# Nanobody mutations at the interface with Ubiquitin-related modifier 1

The target is Ubiquitin-related modifier 1.

Target sequence: MTELNITLQFSGGMELLFDKQIEIKTSIPSEINGVKTTMKELIEFVKDKHLKERPELFVDGDTVRPGILVLINDADWELEGELEYEVAEGDKIVFISTLHGG

Starting nanobody: EVQLLESGGGEVQPGGSLRLSCAASGFTLSDALMSWYRQAPGKQREWVSYITPIGETGYAESVKGRFTISRDNAKNTLYLQMSSLRAEDTAVYYCAKPNPDGRPYPGGGGRHVWGQGTLVTVKP

Folding the sequences together gives this model.
């Protein structure tokens, strides 16, 4: 089972939900139950393993709460397939809050 | 109505500098996550930089150390200071504002309101 080494970054107040950590380097399996790991699985992993409080400010169902900007390797995830993006070794994933209405 | 108007583009020589402006209306700029994007001829639009309401910033690796995002809240204006410009920085630059609730805006702009863009040309 191959592990993917990834970097998670948090900004805009999002880091407060993660014990003020602005960067977390971690690993995740390349497959979960025979299915390739996508951003859907990554978001669940982040919620379950690293989120410290207030899950309603991070997730809404299977995805991030509306108003969170997600960047994958400096690209807006809208251009990369959002939840269906297959996570790759060395990926940098940034979650940026818009909690102030913006 | 939320509107964004970019300006400040033009022709510049390699190594030169340029400051782009994005005049915002219909909302308080300091309450929003604001971003710059660019689109070179024949390429997909790519993210350049963001600034959050509390002033945190981020940059694409290709521009880090050369570009600075900022804002003037009294003028409700977003800026992108560009320096050490290279030919690959040639693009139409757009400022963008996401929907505050994260929901798609009516009228087909996706989850962002976009300006019309300003062209930056770095001569070869």
């Amino acid at each position: 089972m191959t592990e993917l080494n990834i970097t998670l970054q948090f900004s805009g107040g999002m880091e407060l939900l993660f014990d003020k950590q602005i960067e977390i380097k971690t690993s995740i399996p390349s497959e979960i139950n025979g299915v390739k790991t996508t951003m859907k699985e990554l978001i669940e992993f982040v919620k379950d393993k690293h989120l410290k409080e207030r899950p309603e400010l991070f997730v809404d169902g299977d995805t991030v709460r509306p108003g969170i900007l997600v960047l994958i390797n400096d690209a807006d995830w809208e251009l990369e397939g959002e939840l269906e993006y297959e996570v790759a070794e060395g990926d940098k994933i940034v979650f940026i809050s818009t909690l102030h209405g913006g | 109505e939320v509107q964004l108007l970019e300006s400040g583009g033009g022709e510049v020589q390699p190594g030169g500098s340029l400051r782009l402006s994005c005049a915002a209306s219909g909302f308080t700029l300091s309450d929003a996550l604001m971003s710059w994007y660019r689109q070179a001829p024949g390429k997909q639009r790519e993210w350049v930089s963001y600034i959050t309401p509390i002033g945190e910033t981020g940059y694409a690796e290709s521009v880090k150390g050369r570009f600075t995002i900022s804002r003037d809240n009294a003028k409700n204006t977003l800026y992108l200071q560009m320096s050490s410009l290279r030919a690959e920085d040639t693009a139409v630059y757009y400022c963008a504002k996401p929907n505050p609730d994260g929901r798609p805006y009516p009228g087909g702009g996706g989850r962002h309101v976009w300006g019309q863009g300003t062209l930056v040309t770095v001569k070869p």

All structures and binding outcomes here are computed predictions, not measurements.

## Trial 1: Ser35→Asp

Following Ser35→Asp, the nanobody is predicted to bind far less tightly. Ser35, in CDR1, grazes target Leu69, whereas the Asp variant cannot be placed reliably. A carboxylate probably pays too much to shed its water beside a hydrophobic side chain. Ser35 stays.

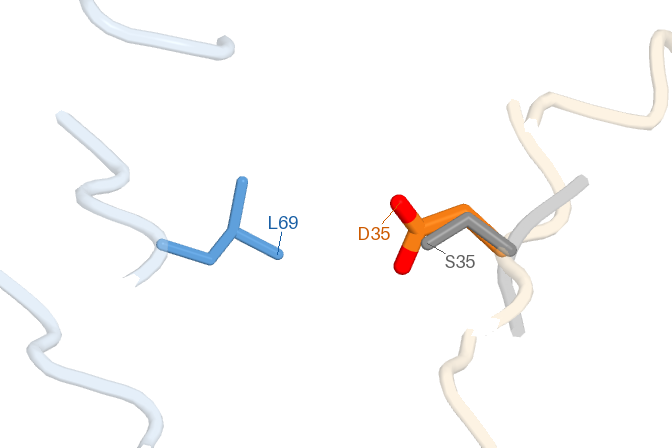
Ser35→Asp beside target Leu69, with the old side chain gray, the new one orange and the target blue. Each close-up shows one of several predicted models, with close polar atoms joined by dashes; only those that persist from model to model count as bonds in the text.

## Trial 2: Glu56→Arg

Modeling suggests that Glu56→Arg costs affinity. In CDR2, Glu56 hydrogen-bonds to target Ser11 and the Gly12 backbone, despite sitting near target Glu15. Reversing the charge looks attractive, yet yields no convincing complex, perhaps because Arg is too long here. Glu56 stays.

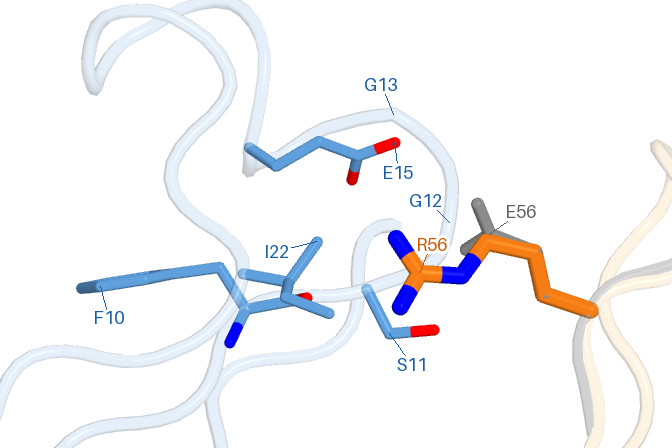
Glu56→Arg laid onto the parent's pose, near target Ser11, Gly12 and Glu15.

## Trial 3: Pro100→Ser + Gly109→Leu

According to the prediction, the Pro100→Ser + Gly109→Leu variant binds better than the parent sequence. In CDR3, position 100 trades light contact with the target's tail for light contact with its Pro66 and Gly67. Leu109 brushes target Glu78, where Gly had no lasting partner. In CDR2, Pro53 gains packing against target Thr98, while Tyr50 stops packing against target Ser11. These small shifts single out neither mutation, and both carry forward.

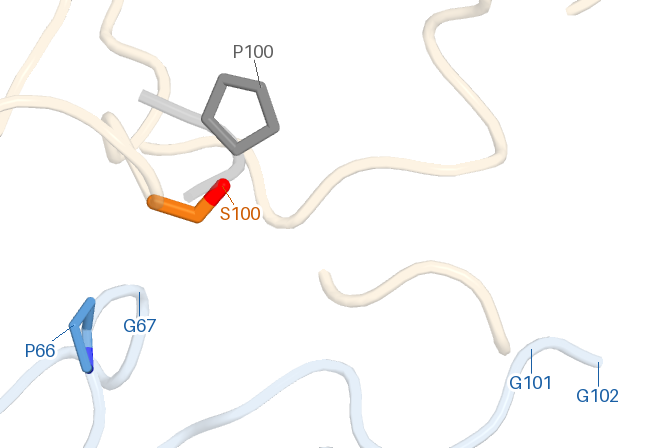
Pro100→Ser with target Pro66, Gly67, Gly101 and Gly102.

## Trial 4: Ser100→Ala + Leu109→Phe

The modeled change is Ser100→Ala + Leu109→Phe, and it appears to impair binding. Ala100 keeps much the same light contacts as Ser, and Phe109 rests against target Leu79. That plausible hydrophobic pairing leaves the loss unexplained. Neither mutation is kept.

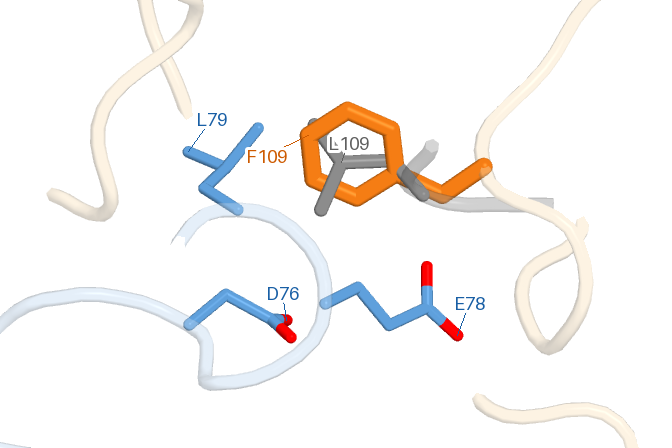
Leu109→Phe with target Asp76, Glu78 and Leu79.

## Trial 5: Tyr50→Leu + Ile54→Ser

After Tyr50→Leu + Ile54→Ser, binding is expected to be much weaker. In the parent's CDR2, Tyr50 hydrogen-bonds to target Ser11 and lies against Ile96, while Ile54 meets target His100. The variant has no dependable binding mode and is dropped. Losing Tyr's ring and hydroxyl is a likely cause, though it is not tested alone.

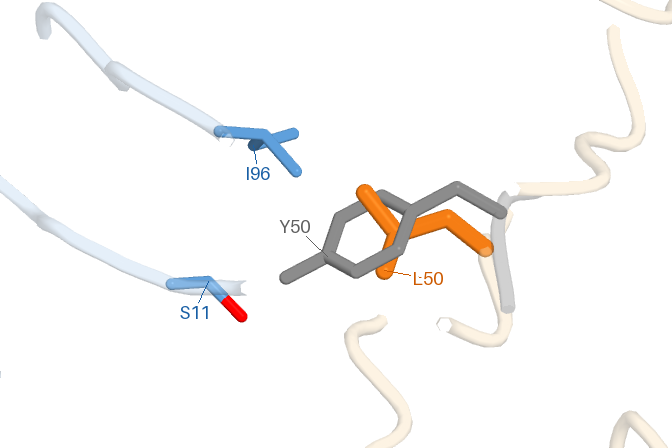
Tyr50→Leu with target Ser11 and Ile96.

## Trial 6: Glu56→His

Modeling suggests that the binder retains its affinity with Glu56→His. His loses the bond to target Ser11, but keeps the one to Gly12, packs there and removes the like charge near Glu15. Binder Tyr50 and Ile54 gain packing against target Ser11 and Gly12, respectively. The trades seem to cancel, and Glu56 stays.

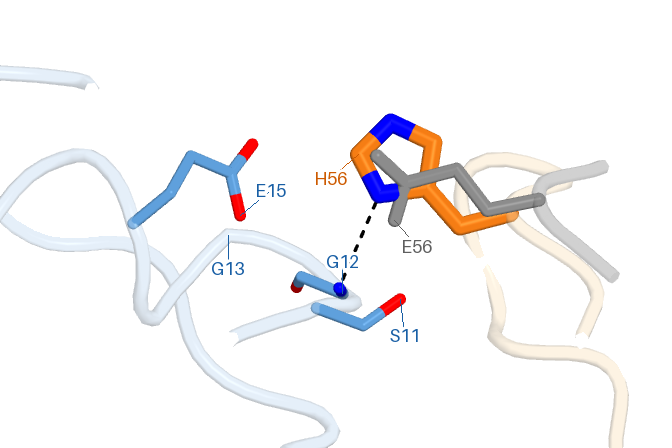
Glu56→His with target Ser11, Gly12 and Glu15.

## Trial 7: Ile54→Leu

The Ile54→Leu variant is predicted to bind about as well as the parent sequence. Leu leaves target His100 and skims Gly12 and Gly13, while binder Tyr50 gains packing against target Ser11. The His100 contact therefore looks dispensable. Ile54 remains.

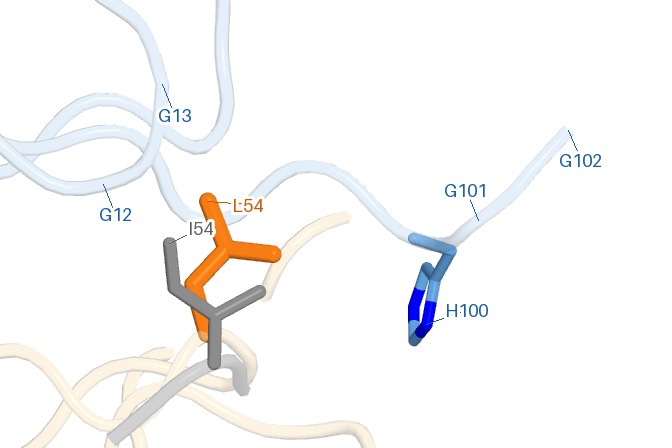
Ile54→Leu with target Gly12, Gly13 and His100.

## Trial 8: Pro104→Arg

Here Pro104→Arg is modeled, and it appears to enhance binding. Pro104, in CDR3, has no stable target contact, whereas Arg forms a salt bridge with target Glu82. A long, positive side chain suits this acidic patch, which probably explains the gain. Arg104 joins the parent sequence.

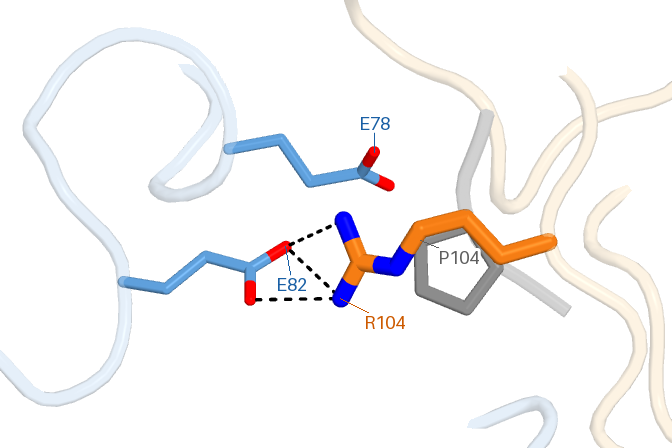
Pro104→Arg with target Glu78 and Glu82.

## Trial 9: Arg104→Tyr + Leu109→Arg

Following Arg104→Tyr + Leu109→Arg, predicted binding is weaker. Tyr104 gives up the salt bridge to target Glu82. In the current parent, Leu109 nestles against target Asp76, Glu78 and Leu79, and its backbone bonds to Glu78. Both new residues merely graze Glu78, and backbone bonds from binder Asn99 to target Gly67 and binder Gly110 to target Glu78 disappear. Either mutation could be responsible, and both are dropped.

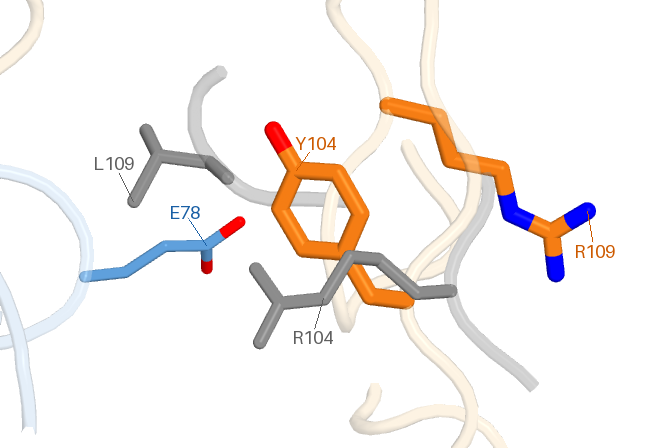
Arg104→Tyr + Leu109→Arg near target Glu78, with the old binder laid onto the new pose.

## Trial 10: Thr52→Leu + Pro98→Tyr

Modeling indicates a loss of affinity upon Thr52→Leu + Pro98→Tyr. CDR2 position 52 moves from target Gly12 to Ile96. In CDR3, Tyr98 extends Pro's packing at target Gly67 to Ile68 and Leu69, and bonds to the Pro66 and Ile68 backbones. However, binder Leu33 shifts from target Ile96 to Thr98, binder Asn99 loses its backbone bond, and binder Arg111 loses its salt bridge to target Glu82. The added bulk may displace more valuable contacts. The parent sequence stands.

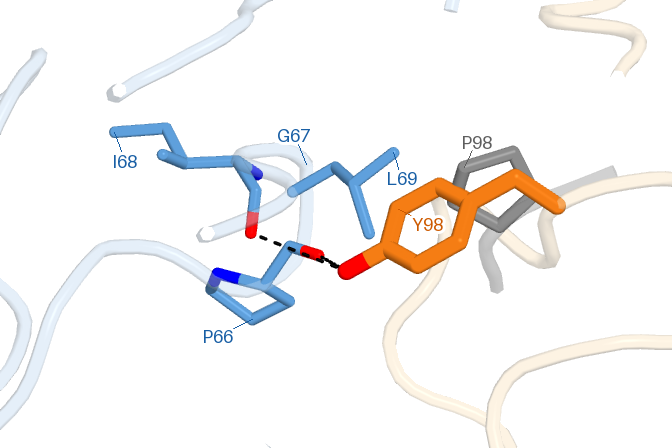
Pro98→Tyr with target Pro66, Gly67, Ile68 and Leu69.

## Trial 11: Arg111→His + His112→Asn

By the prediction, the Arg111→His + His112→Asn variant binds worse than the parent sequence. In CDR3, His111 holds on to target Glu78 and adds a hydrogen bond there, but lacks Arg's salt bridge to Glu82. Binder position 112 makes only glancing contact either way, so the missing bridge is the likelier cause. Neither mutation is kept.

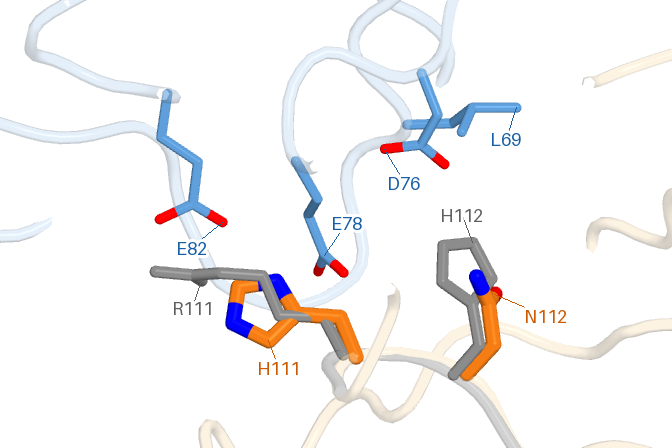
Arg111→His + His112→Asn with target Leu69, Asp76, Glu78 and Glu82.

## Trial 12: Pro53→Tyr + Leu109→Val

This model carries Pro53→Tyr + Leu109→Val, which appears to impair binding severely. Tyr53 swaps target Thr98 for Gly12, Leu99 and His100. The shorter Val109 hardly reaches target Glu78, and binder Arg111 stops packing there. The new CDR2 contacts apparently cannot offset a looser CDR3, and the pair is discarded.

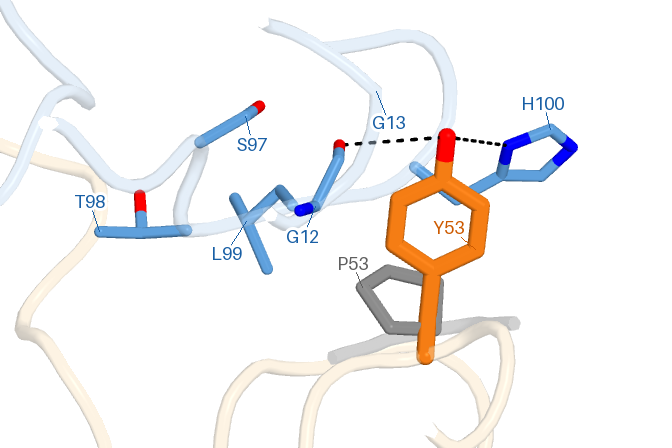
Pro53→Tyr with target Gly12, Thr98, Leu99 and His100.

## Trial 13: Glu56→Gln + Leu109→Gly

With Glu56→Gln + Leu109→Gly, the nanobody is expected to bind far less tightly. Gln56 bonds to target Glu15 in place of Ser11 and keeps the Gly12 bond. Gly109 loses hold of the target, as do binder Pro98 and Asn99 at target Gly67, and binder Gly110 at target Glu78. This suggests that Leu109 helps seat the whole loop. Neither mutation carries forward.

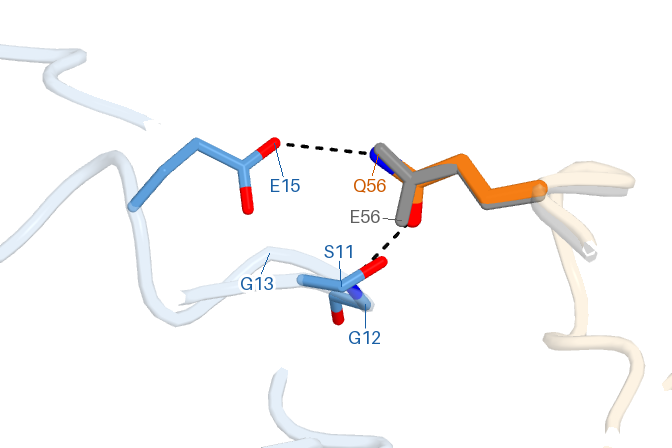
Glu56→Gln with target Ser11, Gly12 and Glu15.

## Trial 14: Ile54→Tyr + Leu109→Arg

Modeling suggests that Ile54→Tyr + Leu109→Arg sharply reduces affinity. Tyr54 exchanges a faint touch on target His100 for packing against Gly12. Arg109 only skims target Glu78, and binder Arg111 loses its packing there. Even beside acidic residues, positive charge seems a poor substitute for Leu's fit. The parent sequence is unchanged.

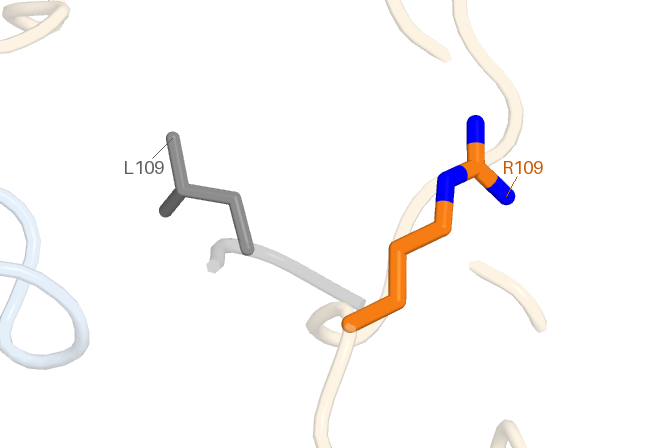
Leu109→Arg, with the old binder laid onto the new pose.

## Trial 15: Leu109→Lys + Arg111→Tyr

The Leu109→Lys + Arg111→Tyr variant is computed to bind far worse than the parent sequence. Lys109 finds no lasting partner. Tyr111 lies against target Leu69, Trp77 and Glu78 and hydrogen-bonds to Trp77 and Glu82, but cannot form a salt bridge. Binder Tyr37 loses packing at target Asp76, and binder Pro98 and Asn99 release target Gly67. These losses presumably outweigh the ring's contacts, and both mutations are dropped.

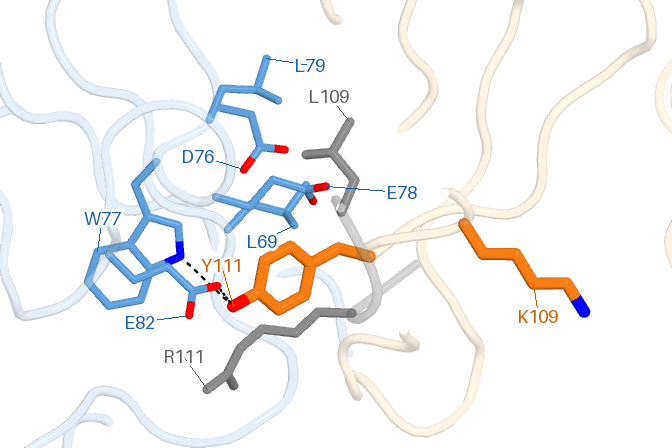
Leu109→Lys + Arg111→Tyr with target Leu69, Trp77, Glu78 and Glu82.

## Trial 16: Glu56→Thr + Ser100→Leu

When Glu56→Thr + Ser100→Leu is modeled, binding appears greatly impaired. Thr56 loses the hydrogen bonds to target Ser11 and Gly12. Leu100 presses against target Gly67, Ile68 and Leu69, taking over the Gly67 backbone bond from binder Asn99. The nanobody shifts, gaining contacts through its Leu33 and Ile54 but losing those through Pro98 and Gly110. Lost bonds, added bulk or both may be to blame. Neither mutation is kept.

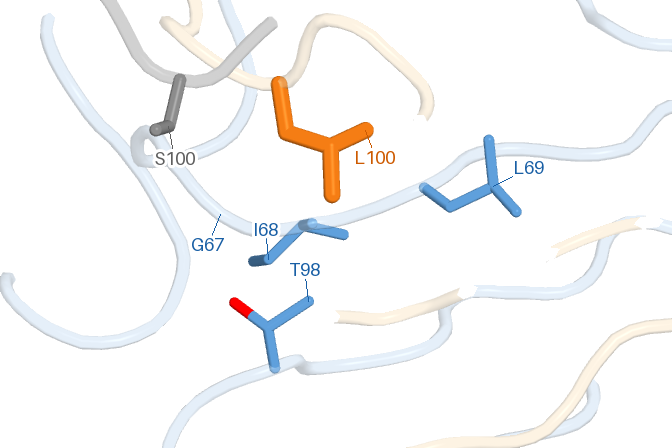
Ser100→Leu near target Gly67, Ile68 and Leu69, with the old binder laid onto the new pose.

## Trial 17: Pro53→Gly + Ile54→Gly

Following Pro53→Gly + Ile54→Gly, the nanobody is predicted to bind more tightly. Pro53's packing against target Thr98 and Ile54's light touch on target His100 both vanish, and binder Leu33 stops packing against target Leu69. The contacts do not explain the gain, though glycines may let the CDR2 turn relax. Both carry forward.

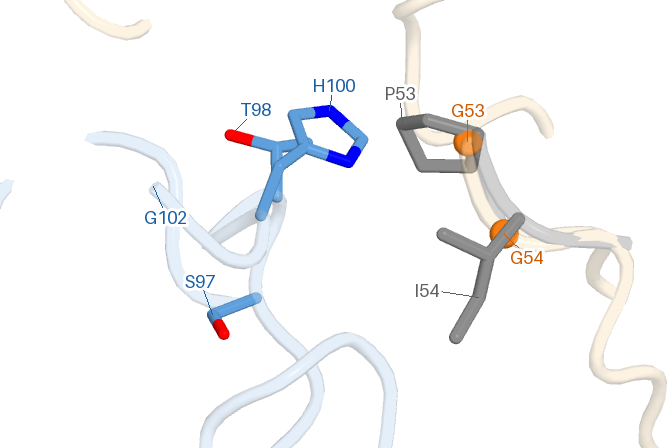
Pro53→Gly + Ile54→Gly with target Ser97, Thr98, His100 and Gly102.

## What the predictions favor

The best design combines Pro53→Gly + Ile54→Gly + Pro100→Ser + Pro104→Arg + Gly109→Leu. It has a confidently modeled interface and is predicted to bind far better than the start.

Final sequence: EVQLLESGGGEVQPGGSLRLSCAASGFTLSDALMSWYRQAPGKQREWVSYITGGGETGYAESVKGRFTISRDNAKNTLYLQMSSLRAEDTAVYYCAKPNSDGRRYPGGLGRHVWGQGTLVTVKP

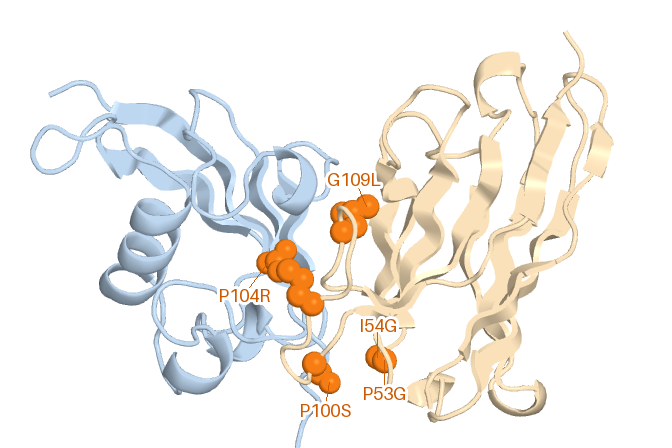
The final complex, with the target pale blue, the binder pale orange and side chains that differ from the start as orange spheres.

The predictions favor a CDR3 that meets the target's Asp76 to Glu82 stretch with both charge and shape. That means Arg at binder positions 104 and 111 to pair with target Glu82, and Leu at 109 to pack alongside. Every variant replacing Leu109 fares worse, although each carries a second mutation. Binder Pro98 and Asn99 hold target Gly67, with a small Ser at 100.

Elsewhere, binder Leu33, Trp47 and Tyr50 cover the hydrophobic target residues Leu71 and Ile96, and framework Tyr37 bonds to target Asp76. Binder position 56 accepts Glu or His as a partner for the target's Gly12 backbone, while 53 and 54 do well as a glycine pair.

The models disfavor Asp at binder position 35 and Arg at 56. They also disfavor variants with bulky replacements at 98, 100 or 111, where new contacts arrive as existing backbone bonds or salt bridges are lost.